# Minibinder design against a YceI family protein

The target was a YceI family protein from Myxococcota.

Target sequence: MDTLTDGTIHVFTFKEGLLSKVAHDLRLSLSRFEIRLDGDAVEATLWPASLAVDGAVENGRLRPDGVSGKDKNDIHGNATGPKILDVARHPTVEFRGARRGDRVEGTLRLAGREAPLAFPVTEADGRAAGSFELVPSRWGIKPFKALMGAIRLQDRVQVVFDVALPG

Starting binder sequence: DVEEIARHMLEHAGEDNEEFMRELRFFIRYSRRQLEQLPEDSEEAKEIREILRIFEAALEILEERSQ

The predicted pose of the binder on its target:
Amino acid sequence: MDTLTDGTIHVFTFKEGLLSKVAHDLRLSLSRFEIRLDGDAVEATLWPASLAVDGAVENGRLRPDGVSGKDKNDIHGNATGPKILDVARHPTVEFRGARRGDRVEGTLRLAGREAPLAFPVTEADGRAAGSFELVPSRWGIKPFKALMGAIRLQDRVQVVFDVALPG
Amino acid sequence: DVEEIARHMLEHAGEDNEEFMRELRFFIRYSRRQLEQLPEDSEEAKEIREILRIFEAALEILEERSQ
């Protein structure tokens, strides 16, 4: 059994709404995770309290200074708070599944609810990488909204991972 | 019309004006920080200033209603 803890997991959020020009698409990084491989079996534990706001995303590029440090802290507090991820009650995100060819299929427990999750995986140069969409409402997570919905996040996030494989 | 748009927002704010005012104050500060980093005459800055005026008008109306 191998445990993978080295690499990146990025989460991208997407704004919408009538007044969303003052808001940003964002990139966040999840810095604490454990991916456990045993044959075809794939399990993972992720700690959502380790999410950090990296910055705004404009035209496909990260702008780290596009969001102030104060605003990064506020966004982190909201994302991990009781209305969204509620990390006080749900300190871990858990995945249990299996690799079948170039895909991984299983069940993700997120914010206290379980739902199916499947995604492609590419192995190259000692790394496992992939990109997939999550729809938070499938886990009962209501997307952020403010000002009666004039500023919202879309009910989707893009997850991009690139982790080092053993040996 | 800035004031008209602000009033329409407030018609749909519901019963919790304090949460709505908190949201307005956050986005007012957030917008002002963005403007500090943008060229004054850029299109992005002009768009943000238009929205900021709406937020400021809505907040002013709510603060007057609270007195």

All structures and binding effects described here were predicted by computation, not measured in experiments.

## The middle of helix 2 and its neighbours

Design 1 made the binder substitutions His12Glu+Phe20Leu+Tyr30Gln. His12 had grazed target Met148, Phe20 had rested on target Leu147 and Met148, and Tyr30 had touched target Val22 and Asp71 while hydrogen-bonding to target His24. The combination was predicted to be damaging, so the starting sequence remained the working design. Glu12 met target Met148, Leu20 kept only target Leu147, and Gln30 bonded to the target's His24 and Val22 backbone. The cost may have arisen nearby, where binder Arg33 lost its salt bridge and binder Gln34 its hydrogen bonds.

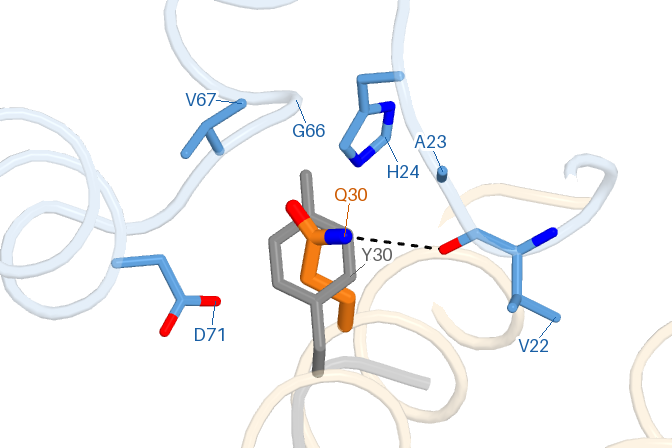
Tyr30Gln beside target Val22, His24 and Asp71, with the old side chain gray, the new one orange and target residues blue. The close-ups each come from a single predicted structure, whose polar contacts are dashed; the text counts only contacts that most of the models share.

Design 2 tried Met9Phe+Arg33His+Phe55Leu. Met9 had brushed target Leu19 and Leu147, Arg33 had paired with target Asp71, and Phe55 had covered target Leu19, Val22 and Leu147. This set was predicted to be advantageous and became the working design. Phe9 settled against target Leu147 and Ala150, while His33 bonded to the target's Asp65 backbone and touched its Val67 and Ser68. These gains plausibly outweighed the looser contact made by Leu55.

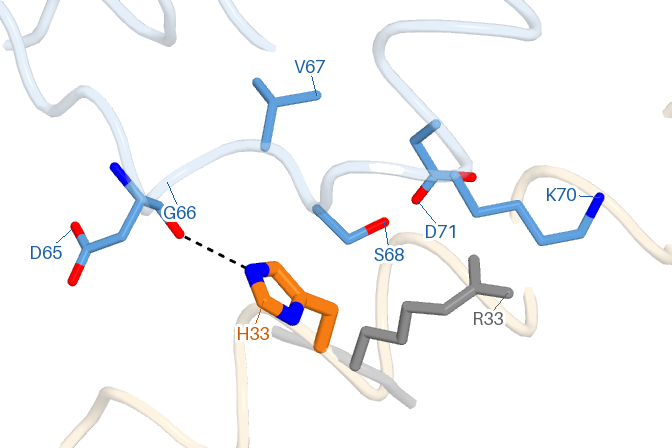
Arg33His with target Asp65, Val67, Ser68 and Asp71.

Design 3 introduced Gly14Val+Phe26Tyr+Phe27Gln. Gly14, in a binder loop, had no lasting target contact, Phe26 had leaned on target Asp71, and Phe27 had sat among target Ala146, Leu147 and Ile151. The change was predicted to be severely damaging, and no reliable complex emerged. Placing a polar amide in that nonpolar patch was one likely cause.

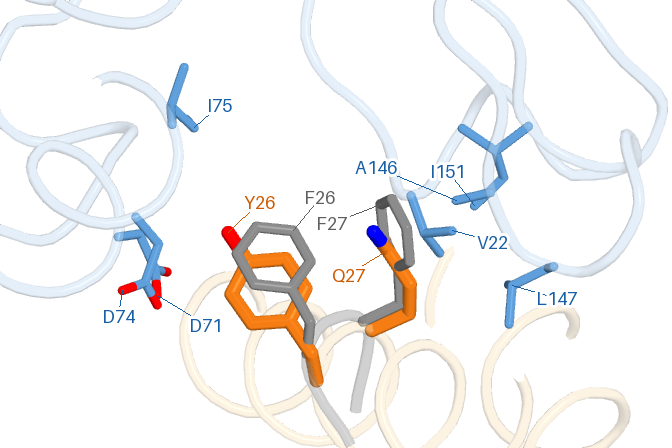
Phe27Gln and Phe26Tyr near target Asp71, Ala146, Leu147 and Ile151.

## The target's Val22 and Leu147 loops

Design 4 combined Phe9Lys+Gln34His+Ile48Arg. Phe9, on helix 1, had touched target Leu147 and Ala150. Gln34 had bonded to the target's Val22 backbone and His24, and Ile48, on helix 3, had rested on target Val22. A strongly damaging effect was predicted. Lys9 reached only target Met148, His34 bonded to target His24 and Glu58, and Arg48 bonded to the target's Lys21 backbone. The new hydrogen bonds probably could not repay the cost of putting charges at two hydrophobic positions.

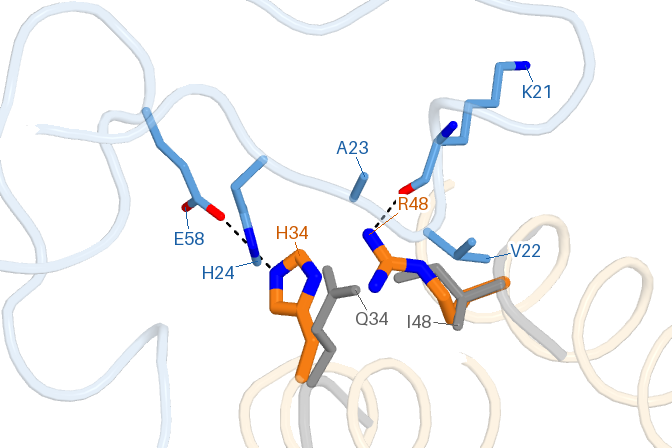
Gln34His and Ile48Arg with target Lys21, Val22, His24 and Glu58.

Design 5 carried Phe9Lys+Gly14Ser+Glu23Phe+Phe27Tyr. Phe9, Glu23 and Phe27 had all met target Leu147, with Glu23 hydrogen-bonding to its backbone, while Gly14 had no steady partner. Together the substitutions were predicted to be highly damaging, leaving the binder's placement uncertain. Removing the Phe9 ring and the hydrogen-bonding group of Glu23 may have loosened the hold on this target loop.

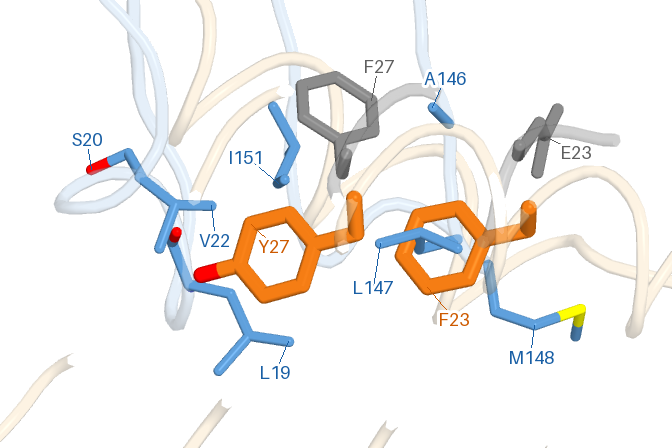
Phe27Tyr and Glu23Phe drawn on the working design's pose, near target Ala146, Leu147 and Ile151.

Design 6 tested Phe20Tyr+Arg29Pro+Glu47Phe+Ile51Met. Phe20 had contacted target Leu147 and Met148, and Ile51 target Leu19, Lys21 and Val22. Salt bridges had joined Arg29 to target Asp71 and Asp74, and Glu47 to target Lys21. The set was predicted to be very damaging and gave no dependable binding geometry. Proline probably disturbed helix 2, and neither it nor phenylalanine could preserve the charge pairs.

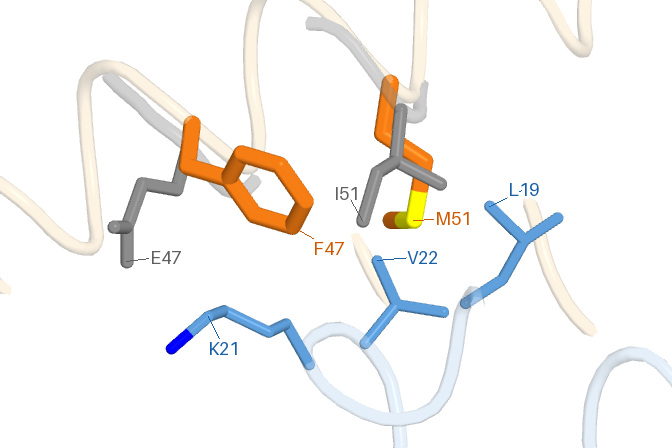
Glu47Phe and Ile51Met drawn on the working design's pose, beside target Leu19, Lys21 and Val22.

## The polar surface around target Asp71 and His24

Design 7 brought in Ala13Leu+Arg29Glu+His33Phe+Leu55Ser. Ala13 and Leu55 had only skimmed the target, whereas Arg29 had paired with target Asp71 and Asp74 and His33 had bonded to the target's Asp65 backbone. The prediction was for a severely damaging effect, with no well-defined complex. Repulsion between Glu29 and the target's aspartates offered a plausible explanation, although the other substitutions could have contributed.

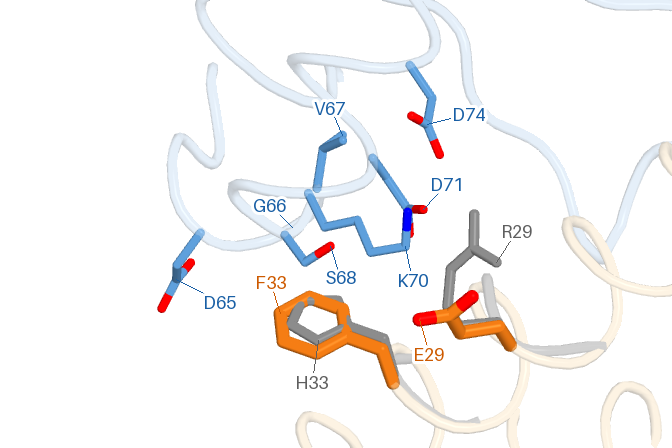
Arg29Glu and His33Phe overlaid on the working design's pose, with target Asp65, Ser68, Asp71 and Asp74.

Design 8 used Phe20Met+Phe27Tyr+Gln34Arg. Both phenylalanines had lain against the target's Leu147 loop, and Gln34 had bonded to its Val22 backbone and His24. This was predicted to be damaging. Met20 and Tyr27 kept their predecessors' partners. Arg34 gained backbone hydrogen bonds and a salt bridge to target Glu58, but it also approached target Lys15, whose like charge may have outweighed those gains.

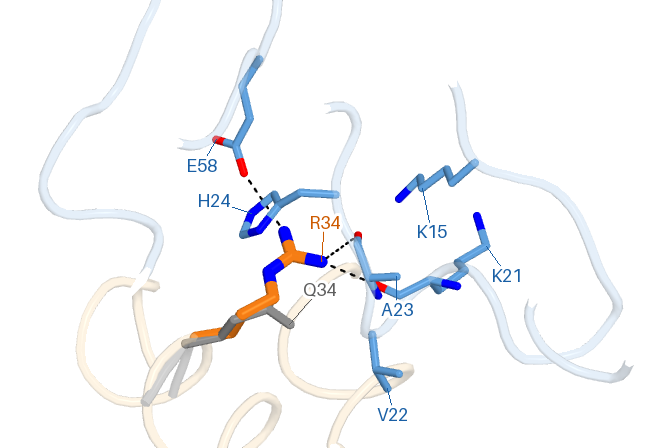
Gln34Arg among target Lys15, Lys21, His24 and Glu58.

## The hydrophobic face and its charged edges

Design 9 made Phe9Tyr+Glu23Ser+Glu44Pro+Ile51Val. Phe9 and Glu23 had engaged target Leu147, Glu44 had sat near the like-charged target Glu58, and Ile51 had touched target Leu19, Lys21 and Val22. These substitutions were predicted to be strongly damaging. Tyr9 left target Leu147 for target Leu19, Ser23 lacked the backbone hydrogen bond, Pro44 made no stable contact, and Val51 lost target Lys21. Binder Phe27 also slipped off target Leu147, suggesting that poorer enclosure of this leucine mattered.

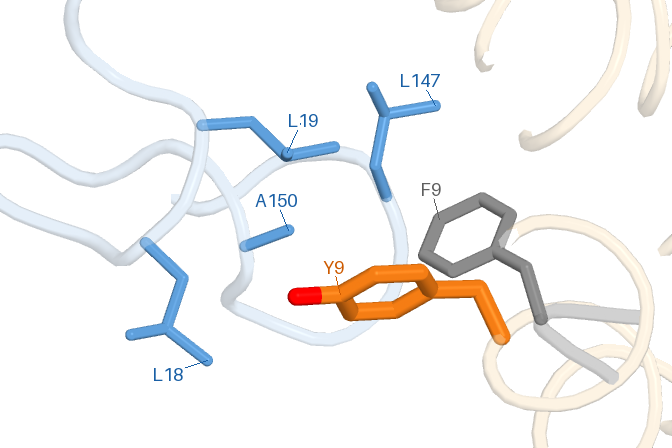
Phe9Tyr with target Leu18, Leu19, Leu147 and Ala150.

Design 10 combined Glu19Trp+Phe27Ala+Arg29Met+His33Arg along helix 2. Glu19 had paired with target Lys83 and Arg29 with target Asp71 and Asp74. Phe27 had filled the patch by target Ile151, and His33 had bonded to the target's Asp65 backbone. A highly damaging effect was predicted, and the binder could not be placed reliably. Losing the ring along with the salt bridges probably removed too much of the interface.

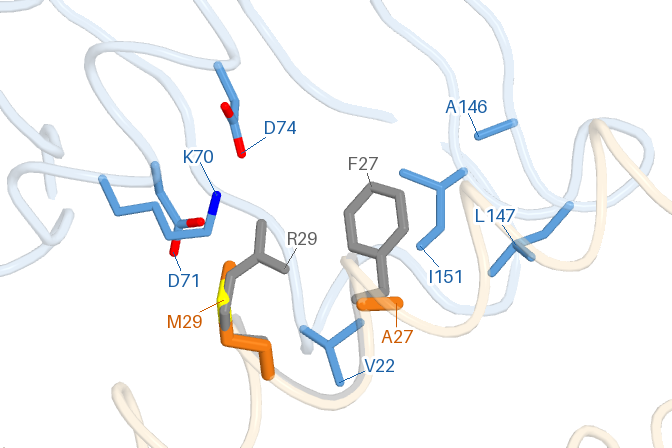
Phe27Ala and Arg29Met overlaid on the working design's pose, near target Asp71, Asp74, Leu147 and Ile151.

Design 11 tried Phe9Glu+Glu19Trp+Phe26His+Gln37Asn. Phe9 had met target Leu147 and Ala150, Glu19 target Lys83, and Phe26 target Asp71, while Gln37 had bonded to the target's Arg63 and Asp65 backbone. The combination was predicted to be severely damaging and yielded no trustworthy complex. Glutamate seemed a poor match for the nonpolar site of Phe9, and the shorter Asn37 may have been unable to reach its partners.

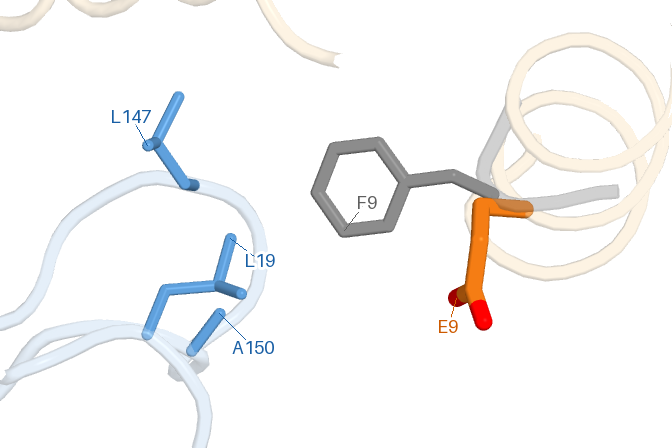
Phe9Glu drawn on the working design's pose, with target Leu19, Leu147 and Ala150.

Design 12 introduced Phe27Trp+Gln34Met+Leu55Val. Phe27 had contacted target Ala146, Leu147 and Ile151, Gln34 had bonded to target Val22 and His24, and Leu55 had grazed target Leu19 and Leu147. This set was predicted to be very damaging. No clear binding arrangement emerged to explain why, though tryptophan may have been too bulky for its site.

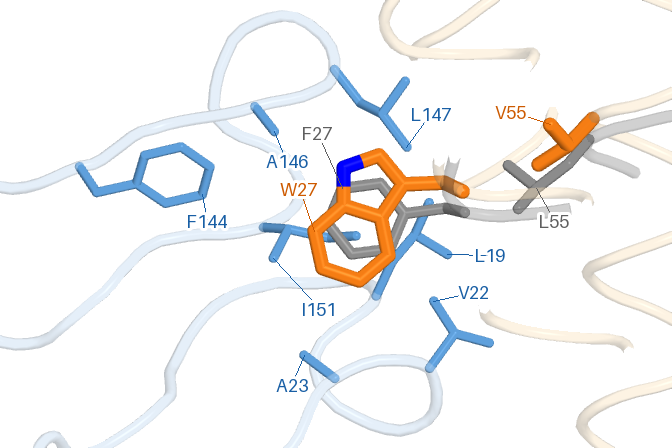
Phe27Trp and Leu55Val near target Leu19, Val22, Phe144, Leu147 and Ile151.

Design 13 carried Phe20Leu+Phe27Tyr+Gln34Met+Glu44Arg. In the working design, still design 2, the phenylalanines had lined the target's Leu147 loop, Gln34 had bonded to target Val22 and His24, and Glu44 had faced target Glu58. The substitutions were predicted to be advantageous, and all were carried forward. Leu20 and Tyr27 preserved the earlier contacts, Met34 lay against target Val22 and His24 without hydrogen bonds, and Arg44 formed a salt bridge with target Glu58. Turning repulsion into attraction was a likely benefit, though it was not tested alone.

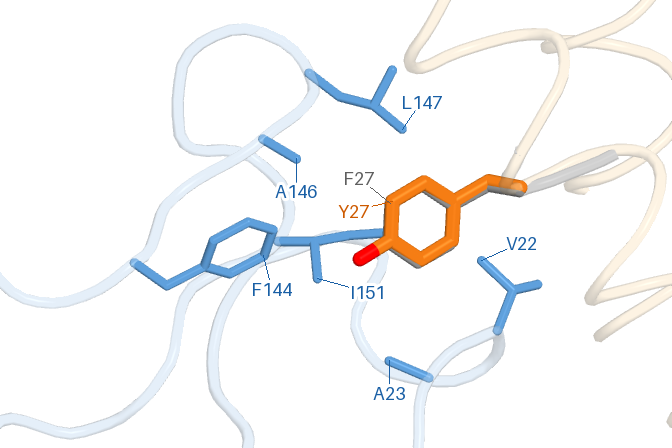
Phe27Tyr with target Val22, Ala146, Leu147 and Ile151.

## The rim near target Asp65 and His24

Design 14 tested Leu24Val+Gln37Arg+Ile48Trp. Leu24 had touched target Leu147, Gln37 had bonded to the target's Arg63 and Asp65 backbone, and Ile48 had rested on target Val22. The result was predicted to be strongly damaging, with no credible placement of the binder. Arg37 may have been repelled by target Arg63, and Trp48 may have crowded target Val22.

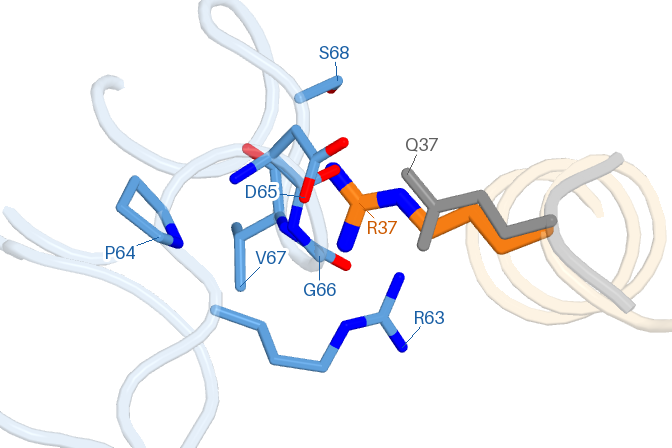
Gln37Arg overlaid on the working design's pose, beside target Arg63, Pro64 and Asp65.

Design 15 made Arg22Glu+Tyr30Gln+Glu47Asp+Ser66Ala. Binder Arg22 and Ser66 had no lasting target contacts. Tyr30 had spanned target Val22, Ala23, His24, Val67 and Asp71, and Glu47 had paired with target Lys21. An advantageous effect was predicted, making this the working design. Gln30 bonded to the target's Val22 backbone and touched its His24, Asp47 kept the salt bridge, and binder Tyr27 now reached target Val22. Binder Glu22 and Ala66 stayed out of contact. Tyr30Gln had also appeared in the damaging design 1, so its value may have depended on its neighbours, or the gain may have come from the other substitutions.

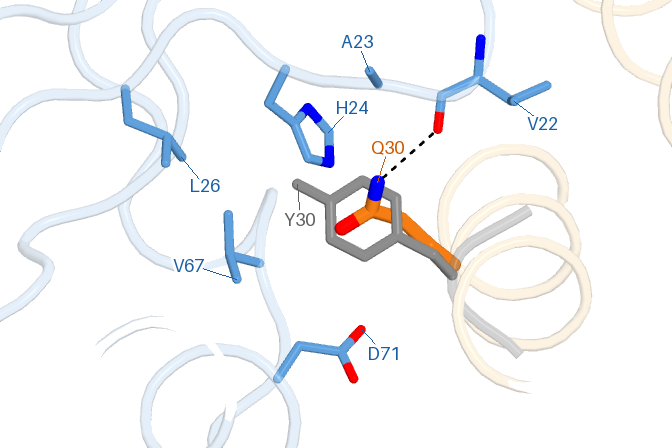
Tyr30Gln with target Val22, Ala23, His24, Val67 and Asp71.

Design 16 used Val2Leu+His33Arg+Glu40Pro+Asp47Glu. Val2 and Glu40 had no steady target partners, His33 had met the target's Asp65 backbone and Ser68, and Asp47 had paired with target Lys21. The set was predicted to be damaging and was not kept. Arg33 and Glu47 reproduced the old contacts, Leu2 brushed target Leu19, and Pro40 gained no partner. The contacts did not clearly explain the decline.

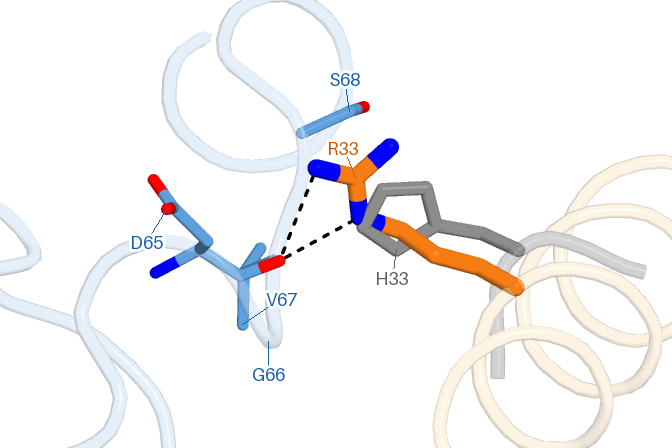
His33Arg beside target Asp65, Gly66, Val67 and Ser68.

## The whole interface

Design 15 was the best overall, with predicted binding far better than that of the starting binder. It accumulated Met9Phe+Arg33His+Phe55Leu, then Phe20Leu+Phe27Tyr+Gln34Met+Glu44Arg, then Arg22Glu+Tyr30Gln+Glu47Asp+Ser66Ala.

Final binder sequence: DVEEIARHFLEHAGEDNEELMEELRFYIRQSRHMLEQLPEDSERAKDIREILRILEAALEILEERAQ

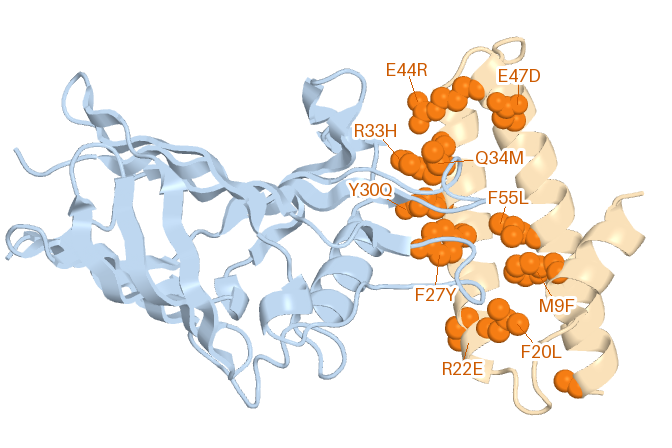
The whole final complex, with the target pale blue, the binder pale orange and side chains that differ from the start as orange spheres.

Because substitutions always came in groups, the preferences at single positions remained inferences. The predictions favored nonpolar cover for two target loops. Binder Phe9, Leu20, Leu24 and a phenylalanine or tyrosine at 27 surrounded target Leu147, while binder Met34, Ile48 and Ile51 covered target Val22. Binder Phe26 added packing against the target's Asp71 helix.

Around this core, the predictions favored hydrogen bonds from binder Glu23, Gln30, His33 and Gln37 to the target backbone. They also favored complementary charges: acidic binder residues at 19 and 47 opposite target Lys83 and Lys21, arginine at 29 opposite target Asp71 and Asp74, and arginine at 44 opposite target Glu58.

They disfavored binders carrying a charge at 9 or 48, alanine or glutamine at 27, tryptophan at 27 or 48, arginine at 34 or 37, or a replacement for Glu23 or Arg29.